Biochemist: The target is the Crygm2d3 protein, or possibly one domain of it: MKVTFFEDRNFQGRSYECMGDCGDFSSYMSRCHSCRVDSGCWMMYDQPNYMGSGYFFRRGEYADYMSMFGMNNCIRSCRMIPMYRGSYRMRIYERENFGGQMYEMMDDCDNIMDRYRMSHCQSCHVMDGHWLFYDQPHYRGRMWHFGPGQYRNFSNYGGMRFMSMRRIMDSWY

The starting design is a 66-residue minibinder: SDEELLEDYLRRFVRYARRKGFSAAARSAESVLRAARRSSRAFKRAYDRFADTNGNMFNGFLSKLR

Modelled complex:
Amino acid sequence: MKVTFFEDRNFQGRSYECMGDCGDFSSYMSRCHSCRVDSGCWMMYDQPNYMGSGYFFRRGEYADYMSMFGMNNCIRSCRMIPMYRGSYRMRIYERENFGGQMYEMMDDCDNIMDRYRMSHCQSCHVMDGHWLFYDQPHYRGRMWHFGPGQYRNFSNYGGMRFMSMRRIMDSWY
Amino acid sequence: SDEELLEDYLRRFVRYARRKGFSAAARSAESVLRAARRSSRAFKRAYDRFADTNGNMFNGFLSKLR
């Protein structure tokens, strides 16, 4: 899986290839205005070390992603999302540390308030697959990636209130 | 309603995308609006396809509406 970053818009200027997680392009390029995702799915971050705002990128060409996506800063780090083939499963919890009401899902959810009468969730256990969580219904707003694992307190993610979730499907690779 | 709000956002996004020359994004958003006239199910399917490809751009646009 490979992504190529370019100094200038329209794939011009110096380039830098990532074939896996890349924690900091700053020492190589001060500008990064376009990129080509040759393969794979990626989380792109506007600060080094996978910090700041994250953006999900699929295979494609992005001639001016800052203008296209309304970003204020260049991509400074990226993380490869492993492809998963199989059934998807996760649990969301009303309170931190897997407390309160629990709902298990195996498919996308465009509004947890509508589906589960849950106004937000504070912890989750991703059992299978990789998922995108959004802080607004209908896959809108800011997004986070969660792979398999236990996430005990979403306050550690800027106090975000997630409202919709979707799978990162193998067909997207 | 949520659907009416999304439709309003999509109409605004179409104008924005055309102004910026993002023709494919504009056409995709227009397709969602046409589907909304048929049924809520058609709307949801079309919106999910739109979000798959244009979600970053749409979210960026909406974040600047305040």

What is the site like?

Structural biologist: The target offers aromatic residues, including Y55, F56, F69, H138 and Y139, along with basic R58, R140 and R166 and acidic D108, D110 and D114. All the structures are modeled, so every effect on binding is a prediction rather than a measurement.

Biochemist: Which binds more strongly, the starting binder or D48E+K64R?

Structural biologist: They are predicted to be about equivalent, so the start stays. Both mutations are in helix 3. The start has no reliable placement on the target. In the variant, E48 lies near the target's D108, a like charge, and R64 only grazes its G70, so neither seems to add much.

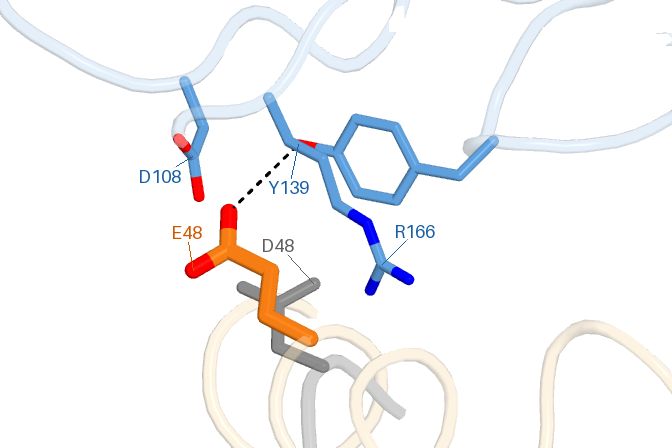
D48E near target D108, Y139 and R166, with the old side chain gray, the new one orange and target residues blue. Dashes in these pictures mark polar contacts in a single prediction; only those that persist from model to model count as bonds in the text.

Biochemist: Is Y47F+M57Q a good or bad idea for binding?

Structural biologist: Bad; predicted binding drops. Helix 3 loses a hydroxyl and trades a hydrophobic methionine for a polar amide. Neither design docks convincingly, and I can't separate the two effects.

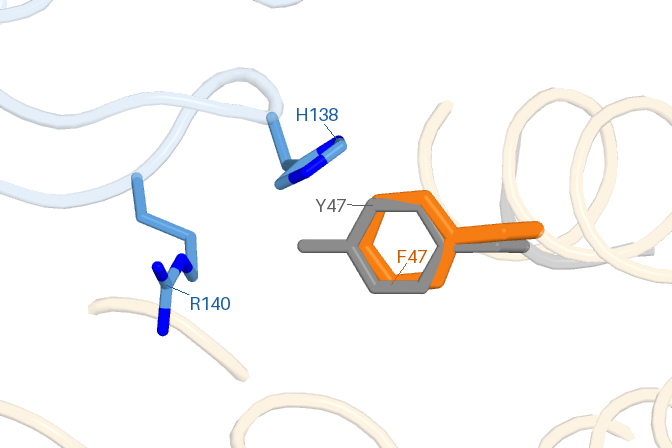
Y47F with target H138 and R140.

Biochemist: Is N59T a gain or a loss?

Structural biologist: A predicted loss. Threonine is beta-branched and removes an amide from helix 3, but without a settled pose for either design, contacts can't explain the result.

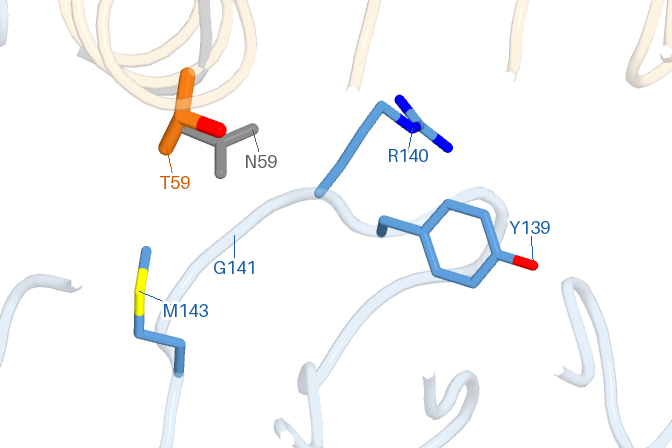
N59T with target Y139, R140, G141 and M143.

Biochemist: Does M57L push affinity up or down?

Structural biologist: Down, in the prediction. Leucine keeps this helix 3 position hydrophobic, so methionine's reach or flexibility may matter, though both placements are uncertain.

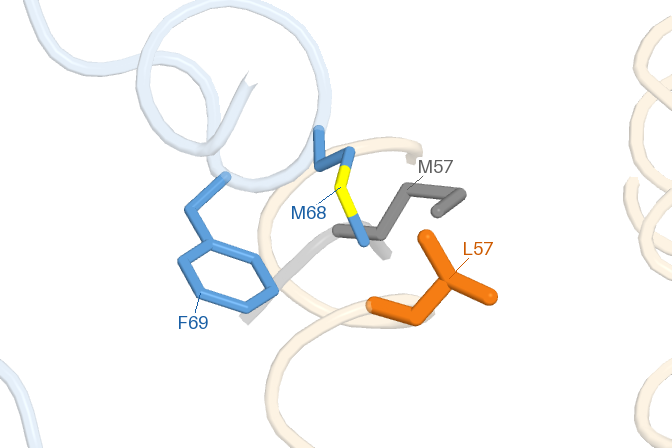
M57L with target M68 and F69.

Biochemist: Would L6H be expected to raise or lower binding?

Structural biologist: Lower it, most likely. A hydrophobic side chain in helix 1 becomes a more polar ring, but there are no dependable contacts to compare.

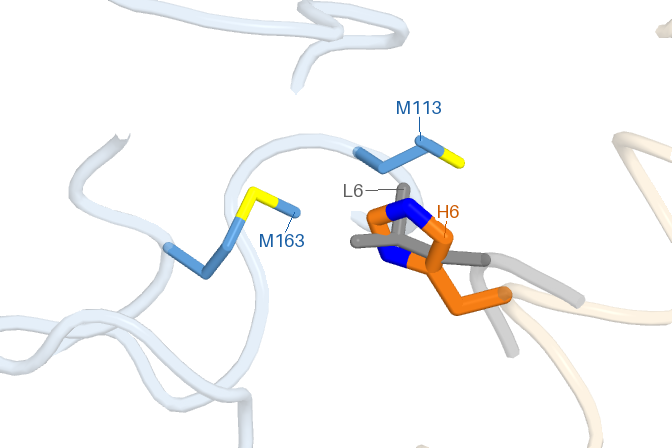
L6H with target M113 and M163, the old binder laid onto the new pose.

Biochemist: How does N56I rank against the start?

Structural biologist: The start is predicted to bind more strongly. Isoleucine removes side-chain hydrogen bonding at this helix 3 position, though neither model is clear enough to identify a partner.

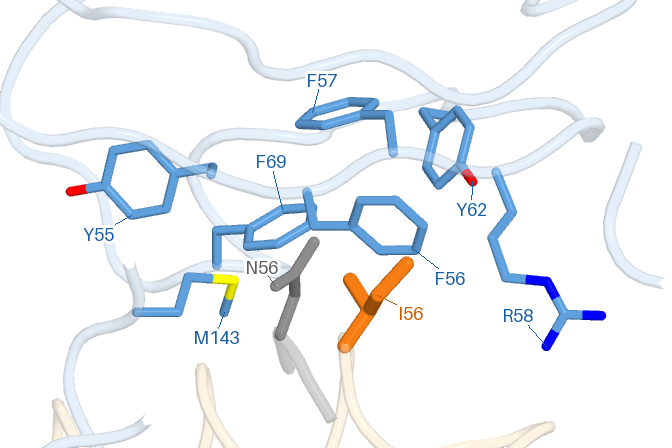
N56I with target Y55, F56, F57 and F69.

Biochemist: And N54Y, good idea or bad?

Structural biologist: Good; predicted affinity rises, and this becomes the best design so far. The binder now has a defined pose, yet Y54, in helix 3, makes no consistent contact with the target. The ring might stabilize the binder itself, but the contacts don't explain the gain.

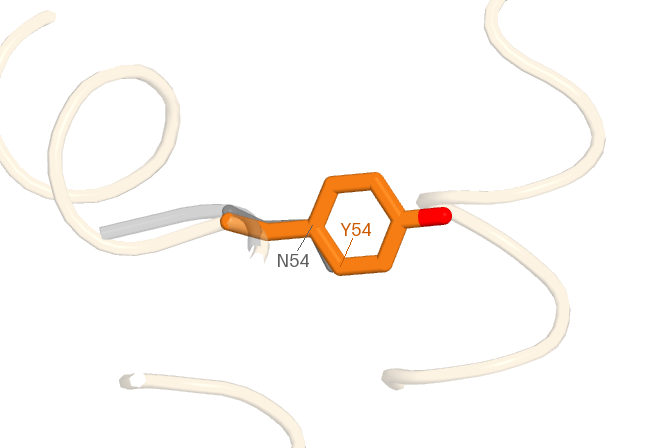
N54Y, with no target residue close enough to draw.

Biochemist: With Y54 carried forward, is L62M a gain or a loss?

Structural biologist: A loss, as modeled. L62 in helix 3 rests against the target's R140, and with methionine the placement becomes uncertain. Branched leucine may fit better along the arginine side chain.

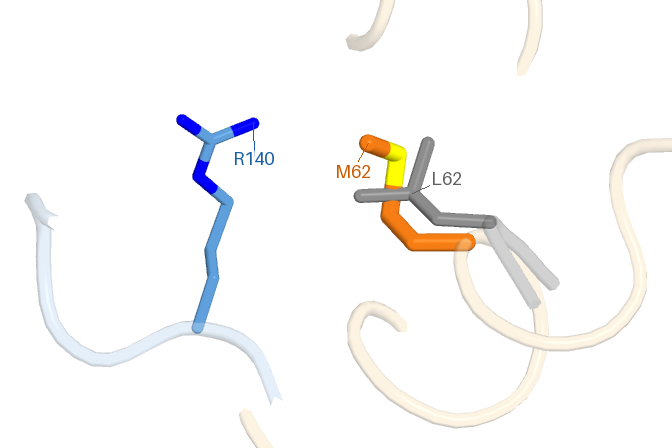
L62M with target R140.

Biochemist: Which way does G60L move affinity?

Structural biologist: Sharply down, by prediction. G60 in helix 3 just brushes the target's F69 and G70, and the variant has no reliable pose. Glycine probably permits a close approach that leucine's bulk obstructs.

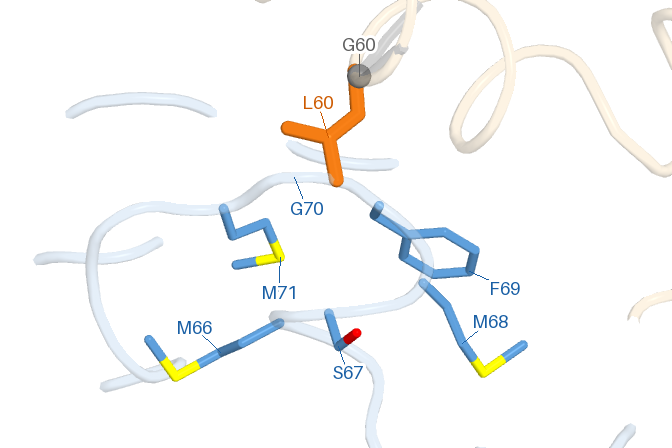
G60L laid onto the earlier pose, with target M68, F69 and G70.

Biochemist: Should D52V raise or lower binding?

Structural biologist: It is expected to raise it greatly, making N54Y+D52V the best design so far. D52 in helix 3 forms salt bridges with the target's R58 and R166, plus a backbone hydrogen bond to R58. Valine instead nestles against the target's R58 and W172. In this background, nonpolar packing apparently outweighs the lost charge pairs.

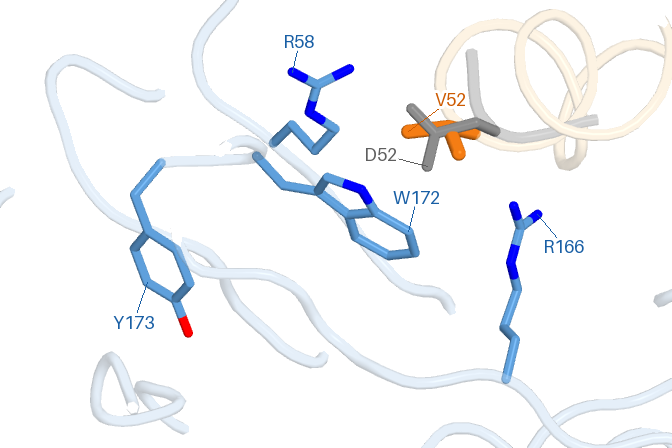
D52V with target R58, R166, W172 and Y173.

Biochemist: Which binds more strongly, that design or its M57G variant?

Structural biologist: That design, by a wide predicted margin. M57 lies against the target's M68 and F69, which glycine hardly reaches. New contacts appear, from binder D2 to target N111 and H138 and from binder N59 to the backbone of target Y139, but they don't seem to replace the hydrophobic packing. Glycine may also loosen the helix.

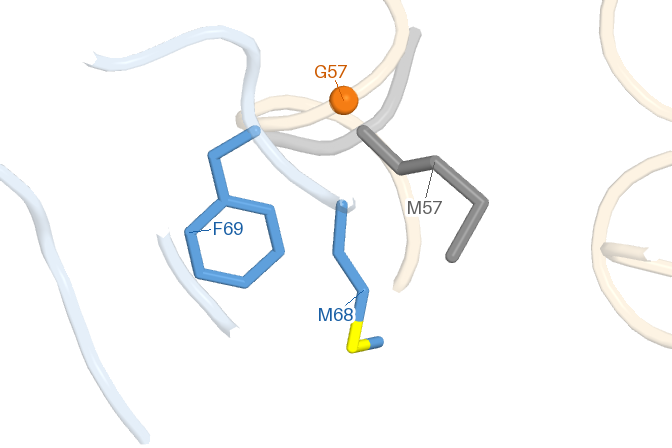
M57G with target M68 and F69.

Biochemist: Is D48V a good or bad idea here?

Structural biologist: Bad; computed binding falls steeply. D48 only skims the target's Y139 and R166, and valine does no more than skim those and D108. Binder D2 gains a hydrogen bond to target N111. These contacts don't account for so large a drop.

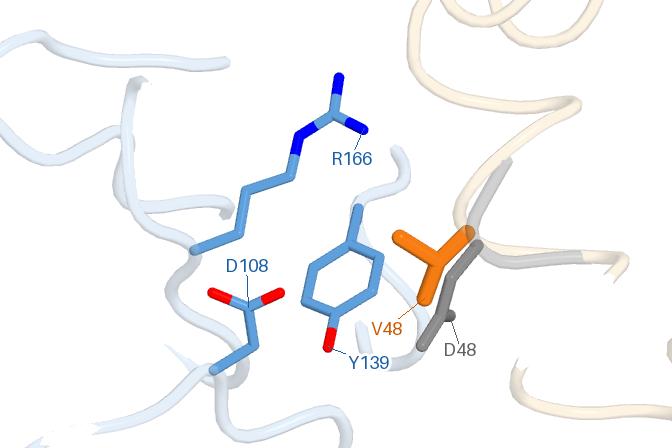
D48V with target D108, Y139 and R166.

Biochemist: Is D2Y+M57L a gain or a loss?

Structural biologist: A large predicted loss. D2 in helix 1 hydrogen-bonds to the target's H138, though it sits near the like charge of target D114, while M57 contacts the target's M68 and F69. The variant has no clear placement. M57L is unfavorable alone in the starting design, but D2Y's share is unknown.

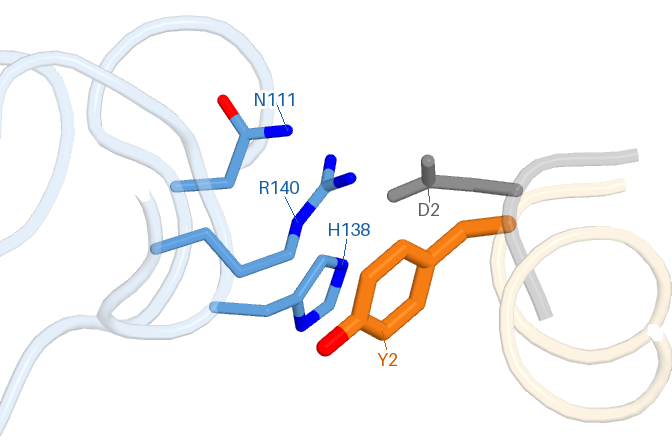
D2Y laid onto the earlier pose, with target N111, H138 and R140.

Biochemist: Does M57R send affinity up or down?

Structural biologist: Far down, in the model, with no trustworthy pose left. Arginine has length, but its charge presumably suits the target's hydrophobic M68 and F69 much less well than methionine does.

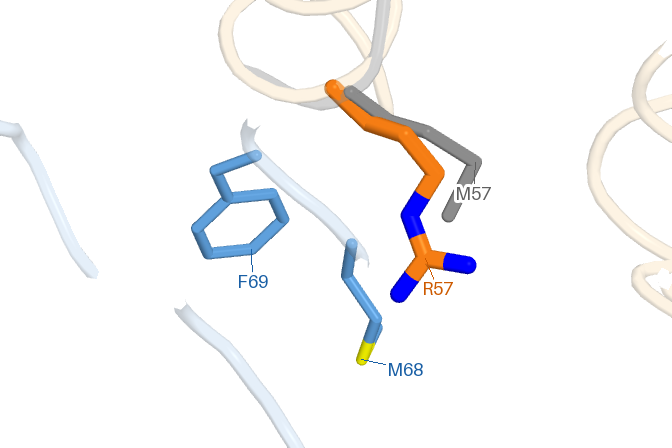
M57R laid onto the earlier pose, with target M68 and F69.

Biochemist: Would Y47L+N56I raise or lower binding?

Structural biologist: It is expected to lower it greatly. Y47 leans on the target's H138 and hydrogen-bonds to its backbone. N56 bonds to the backbone of target F56 and touches F69. Neither new side chain can hydrogen-bond, which may be why the pose becomes uncertain, though I can't divide the blame.

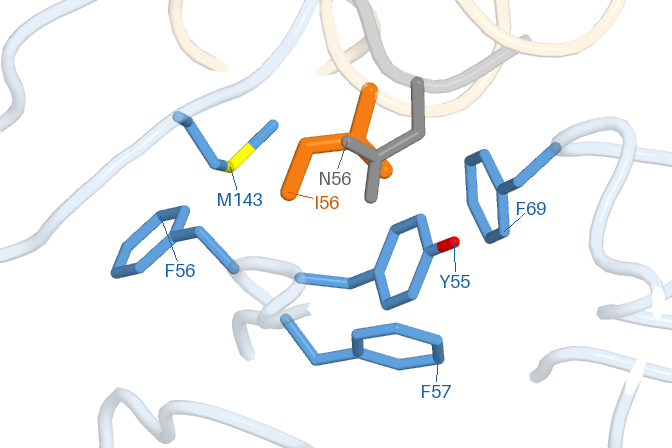
N56I with target Y55, F56, F57, F69 and M143.

Biochemist: Rank D48V+V52D against the best design so far.

Structural biologist: The variant is predicted to be stronger and takes its place. The restored D52 gives up valine's packing with target R58 and W172, but regains salt bridges to R58 and R166 and presses against R166. V48 now sits firmly on the target's Y139 and R166, which D48 only skims, and binder Y47 and A51 also close onto Y139.

Either mutation alone is strongly disfavored, since V52D simply undoes the earlier gain. The positions seem coupled, perhaps because one aspartate and one valine suit this surface better than two of either.

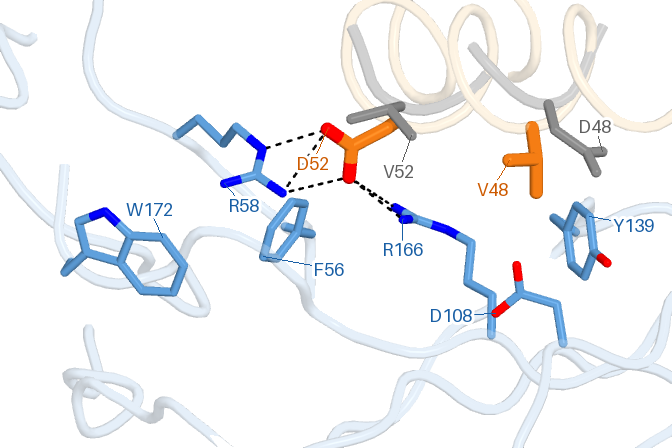
D48V+V52D with target R58, Y139, R166 and W172.

Biochemist: On that new background, is N59M a gain or a loss?

Structural biologist: A heavy loss, as predicted. N59 hydrogen-bonds to the backbone of target G141, and the variant doesn't dock reliably. Since threonine also fares worse, the amide's particular geometry may matter.

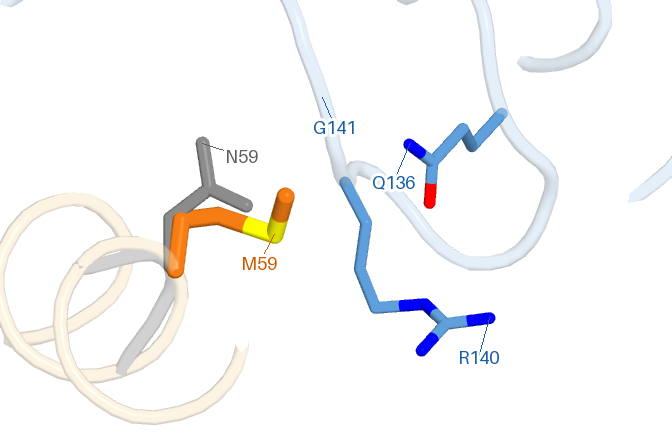
N59M laid onto the earlier pose, with target Q136, R140 and G141.

Biochemist: Does K44R+M57Q push affinity up or down?

Structural biologist: Well down, by computation. K44 in helix 3 forms a salt bridge with target D110, and M57 rests on target F69; the variant has no settled pose. Arginine keeps the charge, so I suspect the polar glutamine, but neither mutation is isolated.

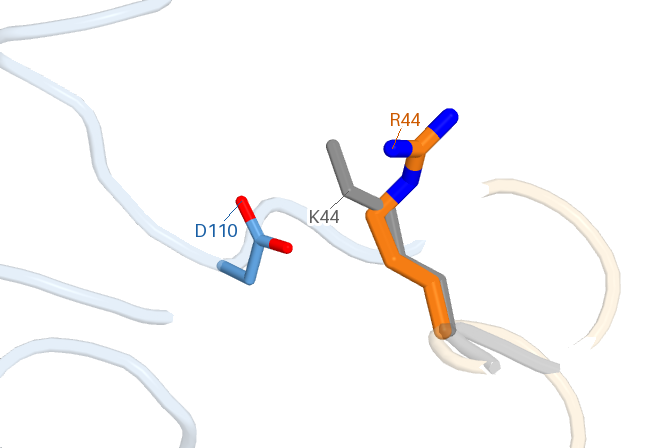
K44R laid onto the earlier pose, with target D110.

Biochemist: Would you expect V48R+N56V to raise or lower binding?

Structural biologist: I'd expect it to fall sharply, and the placement becomes doubtful. Arginine would put a positive charge where V48 meets the target's Y139 and R166. Valine removes the N56 amide, which lies against target Y55 and F69 and bonds to the F56 backbone. Either could be responsible.

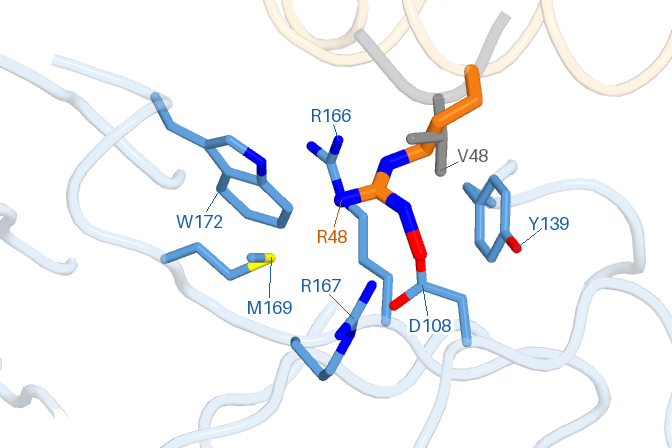
V48R with target D108, Y139, R166 and W172.

Biochemist: Which design is best overall?

Structural biologist: The one carrying D48V+N54Y, predicted to bind far better than the start, with a confidently modeled interface: SDEELLEDYLRRFVRYARRKGFSAAARSAESVLRAARRSSRAFKRAYVRFADTYGNMFNGFLSKLR

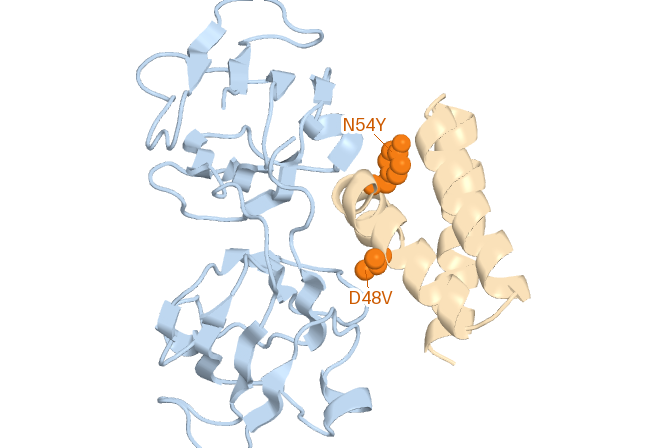
The final complex, with the target pale blue, the binder pale orange and side chains that differ from the start as orange spheres.

Biochemist: So what does this target want from a binder?

Structural biologist: The predictions favor an interface carried by helix 3. Binder Y47, V48 and A51 supply aromatic and small nonpolar surfaces around target Y139, and M57 offers a long, flexible hydrophobic chain to target F69. The amides of binder N56 and N59 reach the target backbone at F56 and G141. Binder K44 pairs with target D110, and binder D52 with target R58 and R166. From helix 1, L6 rests on target H138.

Within the binder, the predictions also favor tyrosine at 54, despite its lack of steady contact, and leucine over methionine at 62. They argue against bulk at 60, against shortening, branching or charging 57, and against removing the amides at 56 and 59. Positions 48 and 52 are best chosen together, with valine at 48 and aspartate at 52 the most favored pairing tried.